# Reading a helical binder's interface on a trafficking protein subunit

## The target and its site

The target was a trafficking protein particle complex subunit from a eukaryote, part of the family of complexes that help direct vesicle traffic in cells. The sequence studied may be only one domain of it.

Target sequence: MAYRPAREGNLLSLYINNRAGGLIFHRDFSPNAAKLDTNEQMQLASTFSGLALIMGQLAPSRPSSGMQLLEADGFLLQSFDSPTGIKFFLTAEPDAKGLDLVLREVYTYYADYVLKNPFYEMDMPIQKGGKFCQKLDRMVAQVQDRR

The site centered on the target's helical residues, from E40 to L58, which offered a largely greasy surface: L44, F48, L51, I54, M55 and L58. Beside it lay L70, E71 and L77 in strands, and two loops, one around N32 to L36 and the other around A72 to F75. The second loop carried an acid, D73.

The binder was a 76-residue minibinder that met this site with two helices, called helix 2 and helix 3 here.

Starting binder sequence: MSYKEAKEFVAKAAEMPDGVAALIELLREQLKEYLAQKDKKKKKKIKNLIKMIVKLIMSFLFFRYFFKKFKKNKKN

Predicted complex (target, then binder):
Amino acid sequence: MAYRPAREGNLLSLYINNRAGGLIFHRDFSPNAAKLDTNEQMQLASTFSGLALIMGQLAPSRPSSGMQLLEADGFLLQSFDSPTGIKFFLTAEPDAKGLDLVLREVYTYYADYVLKNPFYEMDMPIQKGGKFCQKLDRMVAQVQDRR
Amino acid sequence: MSYKEAKEFVAKAAEMPDGVAALIELLREQLKEYLAQKDKKKKKKIKNLIKMIVKLIMSFLFFRYFFKKFKKNKKN
Repeated sequence: MAYRPAREGNLLSLYINNRAGGLIFHRDFSPNAAKLDTNEQMQLASTFSGLALIMGQLAPSRPSSGMQLLEADGFLLQSFDSPTGIKFFLTAEPDAKGLDLVLREVYTYYADYVLKNPFYEMDMPIQKGGKFCQKLDRMVAQVQDRR
Repeated sequence: MSYKEAKEFVAKAAEMPDGVAALIELLREQLKEYLAQKDKKKKKKIKNLIKMIVKLIMSFLFFRYFFKKFKKNKKN
């Protein structure tokens, strides 16, 4: 069938955490993403927040963009600390690229379709099935198609 | 705490049900020491130790959650 040329790694999952490290949104993008139960998702999200916080306090100075890339054996973790303290974590296969650009797009959707909702309060879970999730899924599908 | 001691701690944490929590607590302790340290050379050593522990935690997360999840998804 089609051969698999060298290509970027797949996007796996998105986690969005409140300021306390609590999980407010999770989405799997790939069948290769972990099948975690709710407790595992929350524990992993809390761990990601703890790591990002600690690494942020080590950053000497001016966290220029709020972006950090952490490389592990077998996956990448891109994080983004928003100005209000909401944290975004994107996991991907090791040769994925442009993760910071993906998270910038995610933040745009979050700002436009979650924060602009007058009934939404920061730190609340983000409603699935809304415009944010629709935009997110469409964008990720376009990114994955190019791979 | 030395690099060797950190590796041994991580290895022991990998055998524990709550090992991730123990590793995060170790990081918090080292961060507290880092922030309190005034000697630039010692402060840099603590910073490098923290970075190393973070890399060990990330590898631990891979084997605990992603490697296990791959096995879990493939088990009959």

In the starting model, helix 2 laid V20, I24, L27, L31 and Y34 along the target's helices. Helix 3 added K47, I50, V54, I57, M58, L61 and Y65, while F62 and F66 reached the target's F75 and K69 reached the N32 loop. Structures and binding effects alike were computed from models, and no experiment has tested them.

Each round made two swaps in the parent, the best design so far. Swaps were carried forward only when the pair was predicted to improve binding.

## The greasy faces of helices 2 and 3

Round 1 combined I57V and L61F, both on helix 3. With the two swaps present, the binder's predicted hold on the target stayed about the same, so the parent was kept. V57 still touched the target's L51, as I57 had, and F61 still touched L44. S59 gained a hydrogen bond to the backbone of the target's D73, without a visible benefit overall. The likely reason for the flat result is that both swaps exchanged one greasy side chain for another.

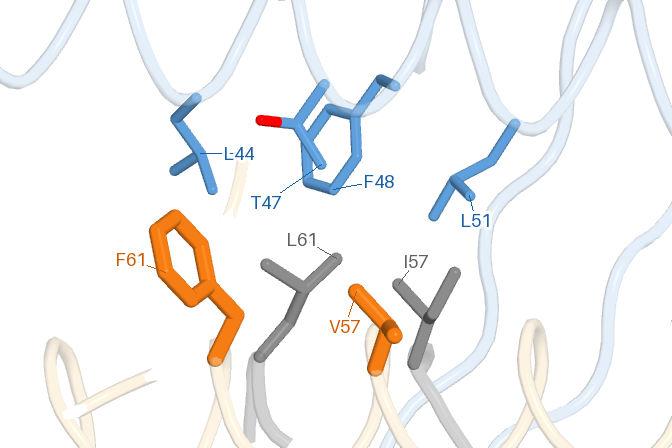
Close-up of L61F and I57V near the target's L44, T47, F48 and L51, with the old side chains gray, the new ones orange and the target's residues blue. Dashes in these pictures mark polar contacts in a single prediction; the text goes by what most predictions agree on, which may be fewer bonds.

Round 2 combined L31F on helix 2 with L61F on helix 3. Predicted affinity for the target after this pair: reduced. L31 had rested on the target's I54 and Q57; F31 touched Q57 and L58 instead. F61 added T47 to its contact with L44, but V20 lost T47 and I24 lost L51. Perhaps the bulkier F31 disturbed the packing along helix 2. L61F had done no harm beside I57V, which points toward L31F without proving it.

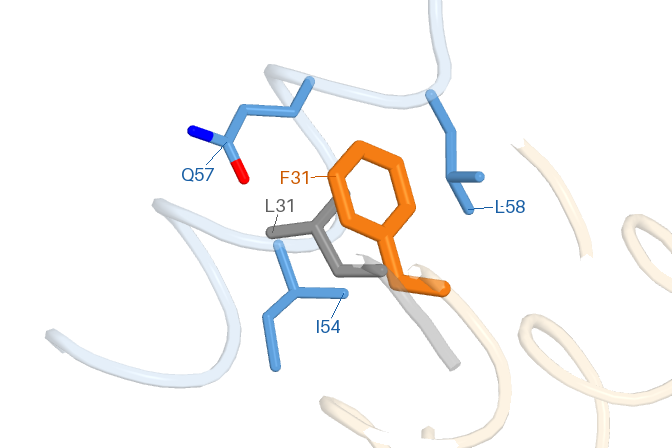
Close-up of L31F near the target's I54, Q57 and L58.

Round 3 combined L27F on helix 2 with F66N on helix 3. Under these swaps, binding to the target was predicted to be far worse. In the parent, L27 sat against the target's I54 and F66 against F75. The model of the variant could not be placed with confidence, so its new contacts cannot be read. A plausible cause is that N66 put a polar group where an aromatic ring had met another, though L27F may have contributed.

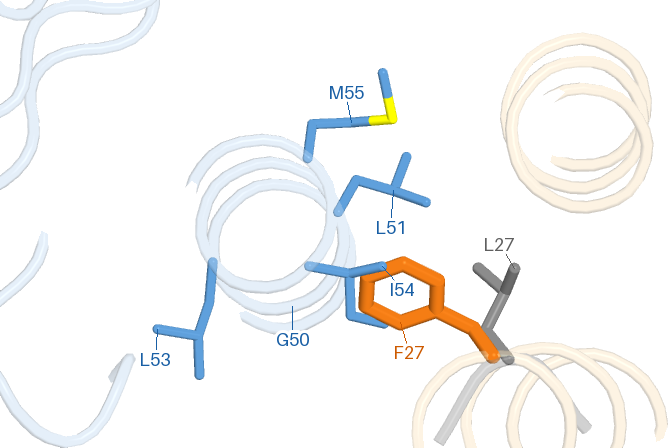
Close-up of L27F, laid onto the earlier design's pose, near the target's G50, L51, L53, I54 and M55.

## The middle of the interface, from T47 to L58

Round 4 combined L27K on helix 2 with K47I at the start of helix 3. With both in place, the binder's hold on the target was predicted to loosen. K27 made only slight contact with the target's I54, which L27 had covered. I47 still lay against L58 but lost K47's hydrogen bond to that residue's backbone. R28 picked up contact with I54, evidently not enough to compensate. The pair seems to have placed charge where grease was useful and removed a polar group that had a partner.

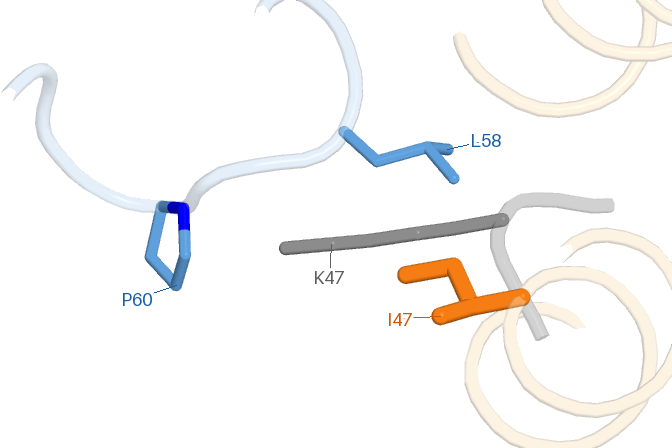
Close-up of K47I near the target's L58 and P60.

Round 5 combined I24N on helix 2 with F63L on helix 3. Predicted affinity after the pair: reduced. I24 had packed against the target's T47 and L51; N24 kept only a faint contact with T47. Position 63 had no steady contact with the target before or after. The loss probably came from N24's shorter, polar side chain giving up greasy contact, although an indirect effect of F63L cannot be excluded.

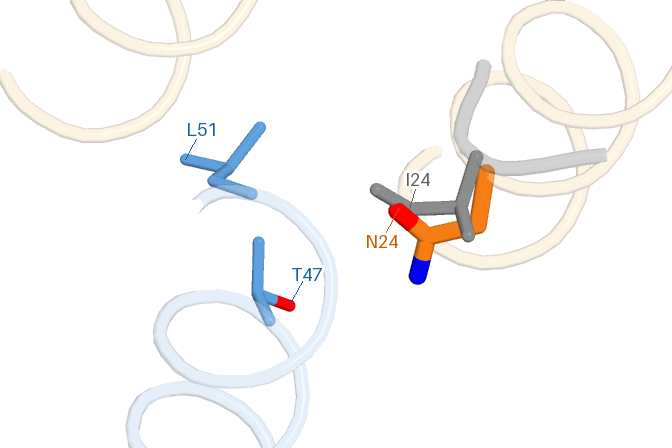
Close-up of I24N near the target's T47 and L51.

Round 6 combined K51R and M58K on helix 3. Under these swaps, binding was predicted to be much worse. M58 was the most connected residue in the parent, touching the target's L51, L70, A72, F75 and L77, while K51 only grazed M55 and L58. The variant gave no trustworthy pose. K51R kept its positive charge, so the likelier problem was M58K, which would set a charge among greasy neighbors.

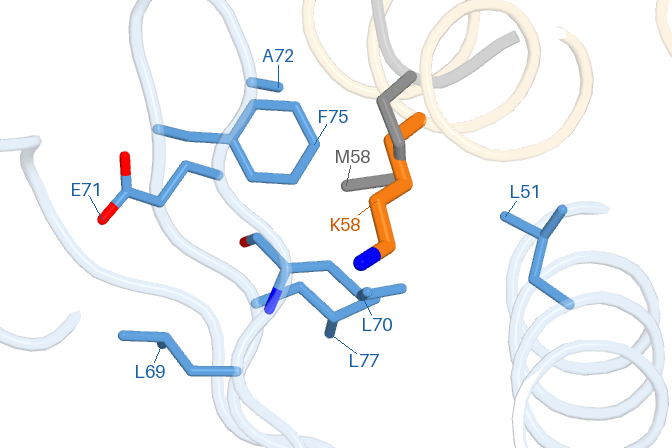
Close-up of M58K, laid onto the earlier design's pose, near the target's L51, L69, L70, E71, A72, F75 and L77.

Round 7 combined K51F and V54L, one turn apart on helix 3. With the pair present, the predicted hold on the target loosened. F51 gained firm contact with the target's L58, but K47 lost its contact there. L54 kept M55 and gave up L51, both of which V54 had touched. It may be that the added bulk displaced contacts that already fitted; the two swaps cannot be separated.

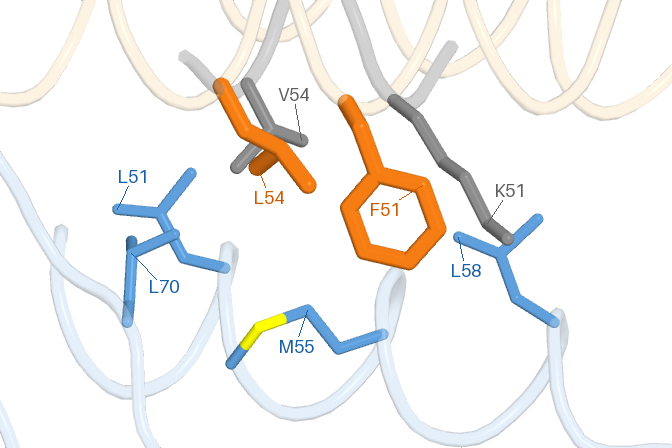
Close-up of V54L and K51F near the target's L51, M55, L58 and L70.

Round 8 combined V54K and L61Q on helix 3. Predicted affinity after the pair: greatly reduced. V54 had met the target's L51 and M55, and L61 had met L44. No reliable placement emerged for the variant. Both swaps put polar or charged groups against greasy residues, which would be expected to cost binding, but the shares of blame are unknown.

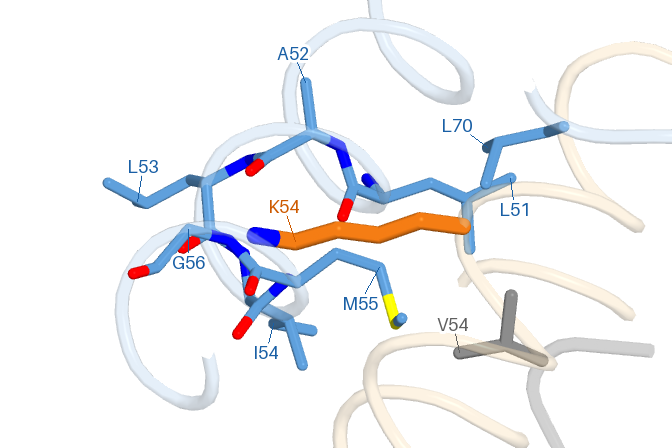
Close-up of V54K, laid onto the earlier design's pose, near the target's L51, A52, L53, I54, M55, G56 and L70.

## The F75 loop and the helix edges

Round 9 combined I50A and F62I on helix 3. Under these swaps, binding was predicted to be worse. A50 still touched the target's L58, with a much smaller side chain. I62 kept F75 but lost G74, which F62 had also covered. Both changes removed greasy surface, a reasonable explanation for the loss.

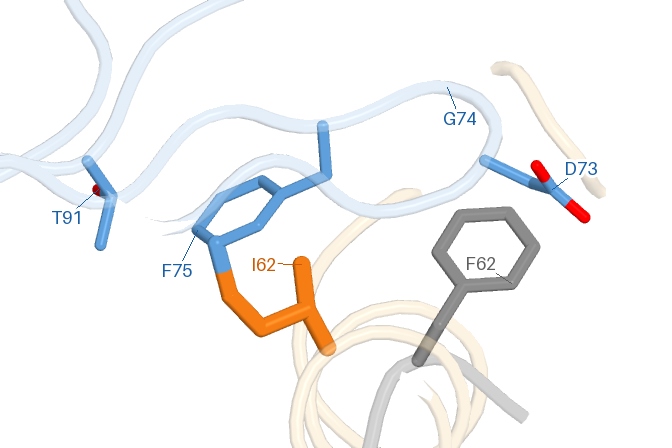
Close-up of F62I near the target's D73, G74, F75 and T91.

Round 10 combined Y34D at the end of helix 2 with Y65T on helix 3. With both swaps, the binder's hold on the target was predicted to loosen severely. Y34 had lain on the target's L58 and Y65 on L44; the variant had no dependable pose. Two aromatic rings were lost, and D34 would have brought a charge to a greasy neighbor, so a large penalty is unsurprising.

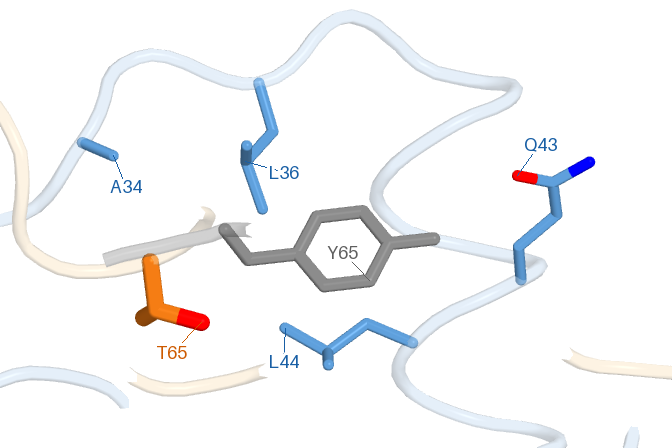
Close-up of Y65T near the target's A34, L36, Q43 and L44.

Round 11 combined K51Y and N73D on helix 3. Predicted affinity after the pair: about unchanged, and the parent stayed. Y51 packed against the target's M55 and L58, where K51 had only grazed them, and V54 gained L70. Position 73 touched nothing steadily in either form. The contacts do not explain why the extra packing brought no predicted gain.

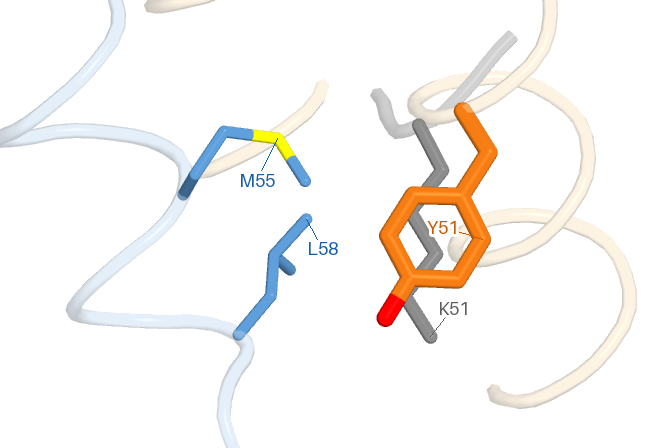
Close-up of K51Y near the target's M55 and L58.

## The loop at D73

Round 12 combined S59N and F70L on helix 3. Under these swaps, binding was predicted to be better, and both were carried forward into a new parent. S59 had held no steady contact. N59 packed on the target's D73 and made hydrogen bonds to both its side chain and its backbone. K55 gained a salt bridge with D73, and Y34 a hydrogen bond to the backbone of L58. L70 only brushed N32. The gain probably owed something to N59's larger polar side chain, but F70L was never tested alone.

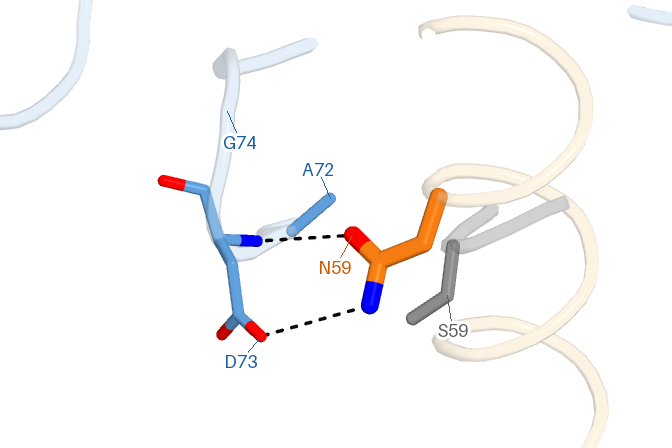
Close-up of S59N near the target's A72, D73 and G74.

Round 13 combined K55Y and F62W on helix 3 of that new parent. With both present, the binder's hold on the target was predicted to tighten, and they too were carried forward. Y55 replaced K55's salt bridge to D73 with a hydrogen bond and gave up A72, while N59 lost its bond to D73's side chain but kept the one to its backbone. W62 still covered G74 and F75. Its broader aromatic surface may explain the gain, since the polar contacts alone would not.

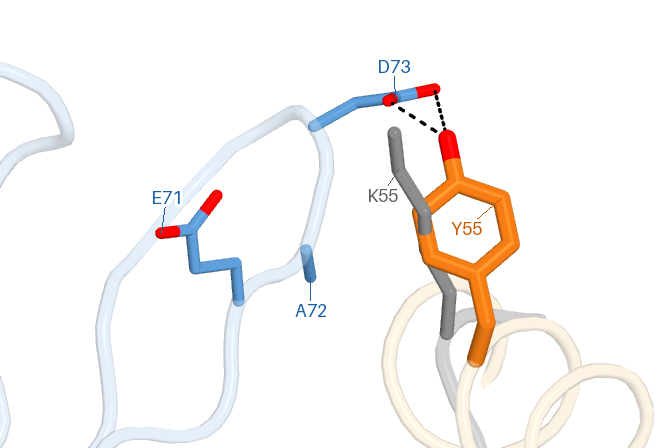
Close-up of K55Y near the target's E71, A72 and D73.

## Around V54, N59 and M58

Round 14 combined R28L on helix 2 with V54A on helix 3. Predicted affinity after the pair: greatly reduced. R28 had packed on the target's I54, and V54 on L51 and M55. The variant could not be posed with confidence. A54 would probably have been too small to fill V54's place, though R28L may have mattered too.

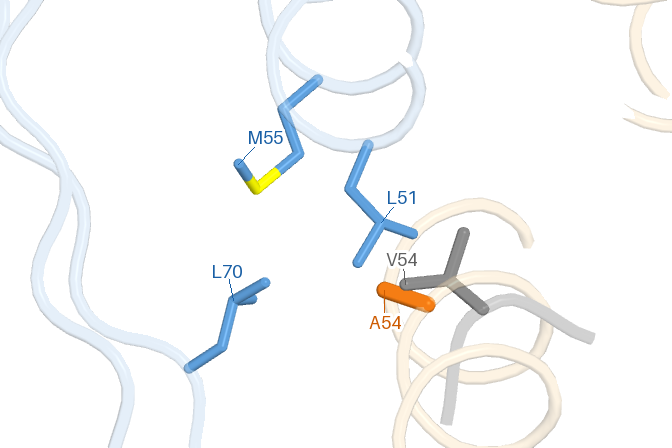
Close-up of V54A near the target's L51, M55 and L70.

Round 15 combined K47A and N59D on helix 3. Under these swaps, binding was predicted to be worse. A47 barely reached the target's L58, which K47 had covered. D59 kept the hydrogen bond to D73's backbone but brought a second negative charge close to D73. That repulsion is a likely cost, with K47A a possible second one.

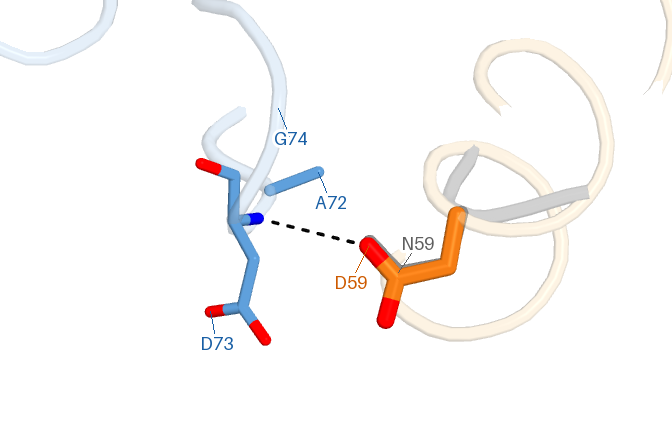
Close-up of N59D near the target's A72, D73 and G74.

Round 16 combined K47D and M58V on helix 3. With the pair present, the binder's hold on the target was predicted to loosen greatly. D47 made only marginal contact with L58. V58 kept A72 and F75 but lost L51, L70 and L77, all within M58's reach. The shorter side chain probably left greasy surface uncovered, with K47D's share unresolved.

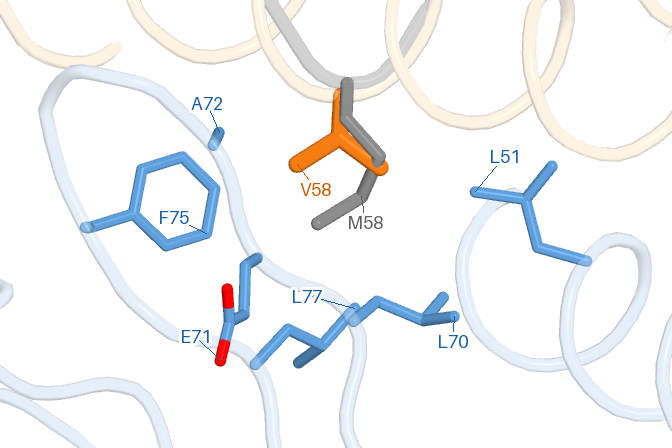
Close-up of M58V near the target's L51, L70, E71, A72, F75 and L77.

The best design overall was therefore the parent from round 13, carrying S59N, F70L, K55Y and F62W. It was predicted to bind far better than the start.

Final binder sequence: MSYKEAKEFVAKAAEMPDGVAALIELLREQLKEYLAQKDKKKKKKIKNLIKMIVYLIMNFLWFRYFFKKLKKNKKN

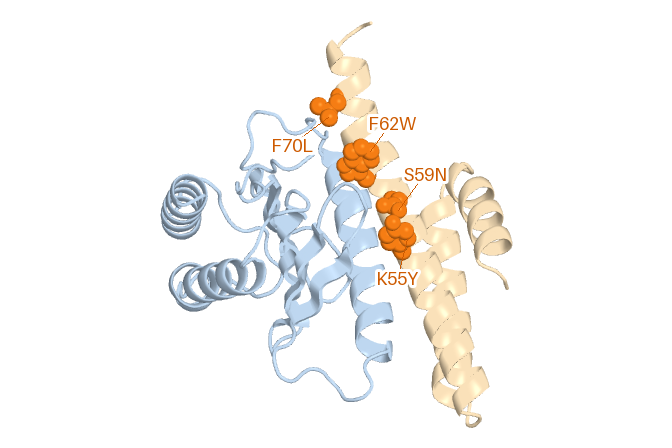
The whole final complex, with the target pale blue, the binder pale orange and the side chains that differ from the start shown as orange spheres.

## What this target wants from a binder

The predictions favor a greasy core facing the target's helices. I24, L27 and L31 on helix 2, and I50, V54 and M58 on helix 3, carried much of it. At V54, the leucine, lysine and alanine swaps all came with losses, which suggests that size and greasiness both matter. At M58, lysine and valine each came with a large loss, consistent with a need for a long, uncharged side chain. Position 61 appeared to tolerate phenylalanine but should stay greasy.

Aromatic residues suited the edges: Y34 near L58, Y65 near L44, and a broad ring at 62 over G74 and F75. At 47, isoleucine, alanine and aspartate all came with weaker predicted binding, so lysine is the safer choice.

Near D73, a neutral polar side chain at 59 is favored and an acid is best avoided. Tyrosine at 55 was compatible with the best design. Because every round paired two swaps, these lessons are leads to test one at a time, not settled rules.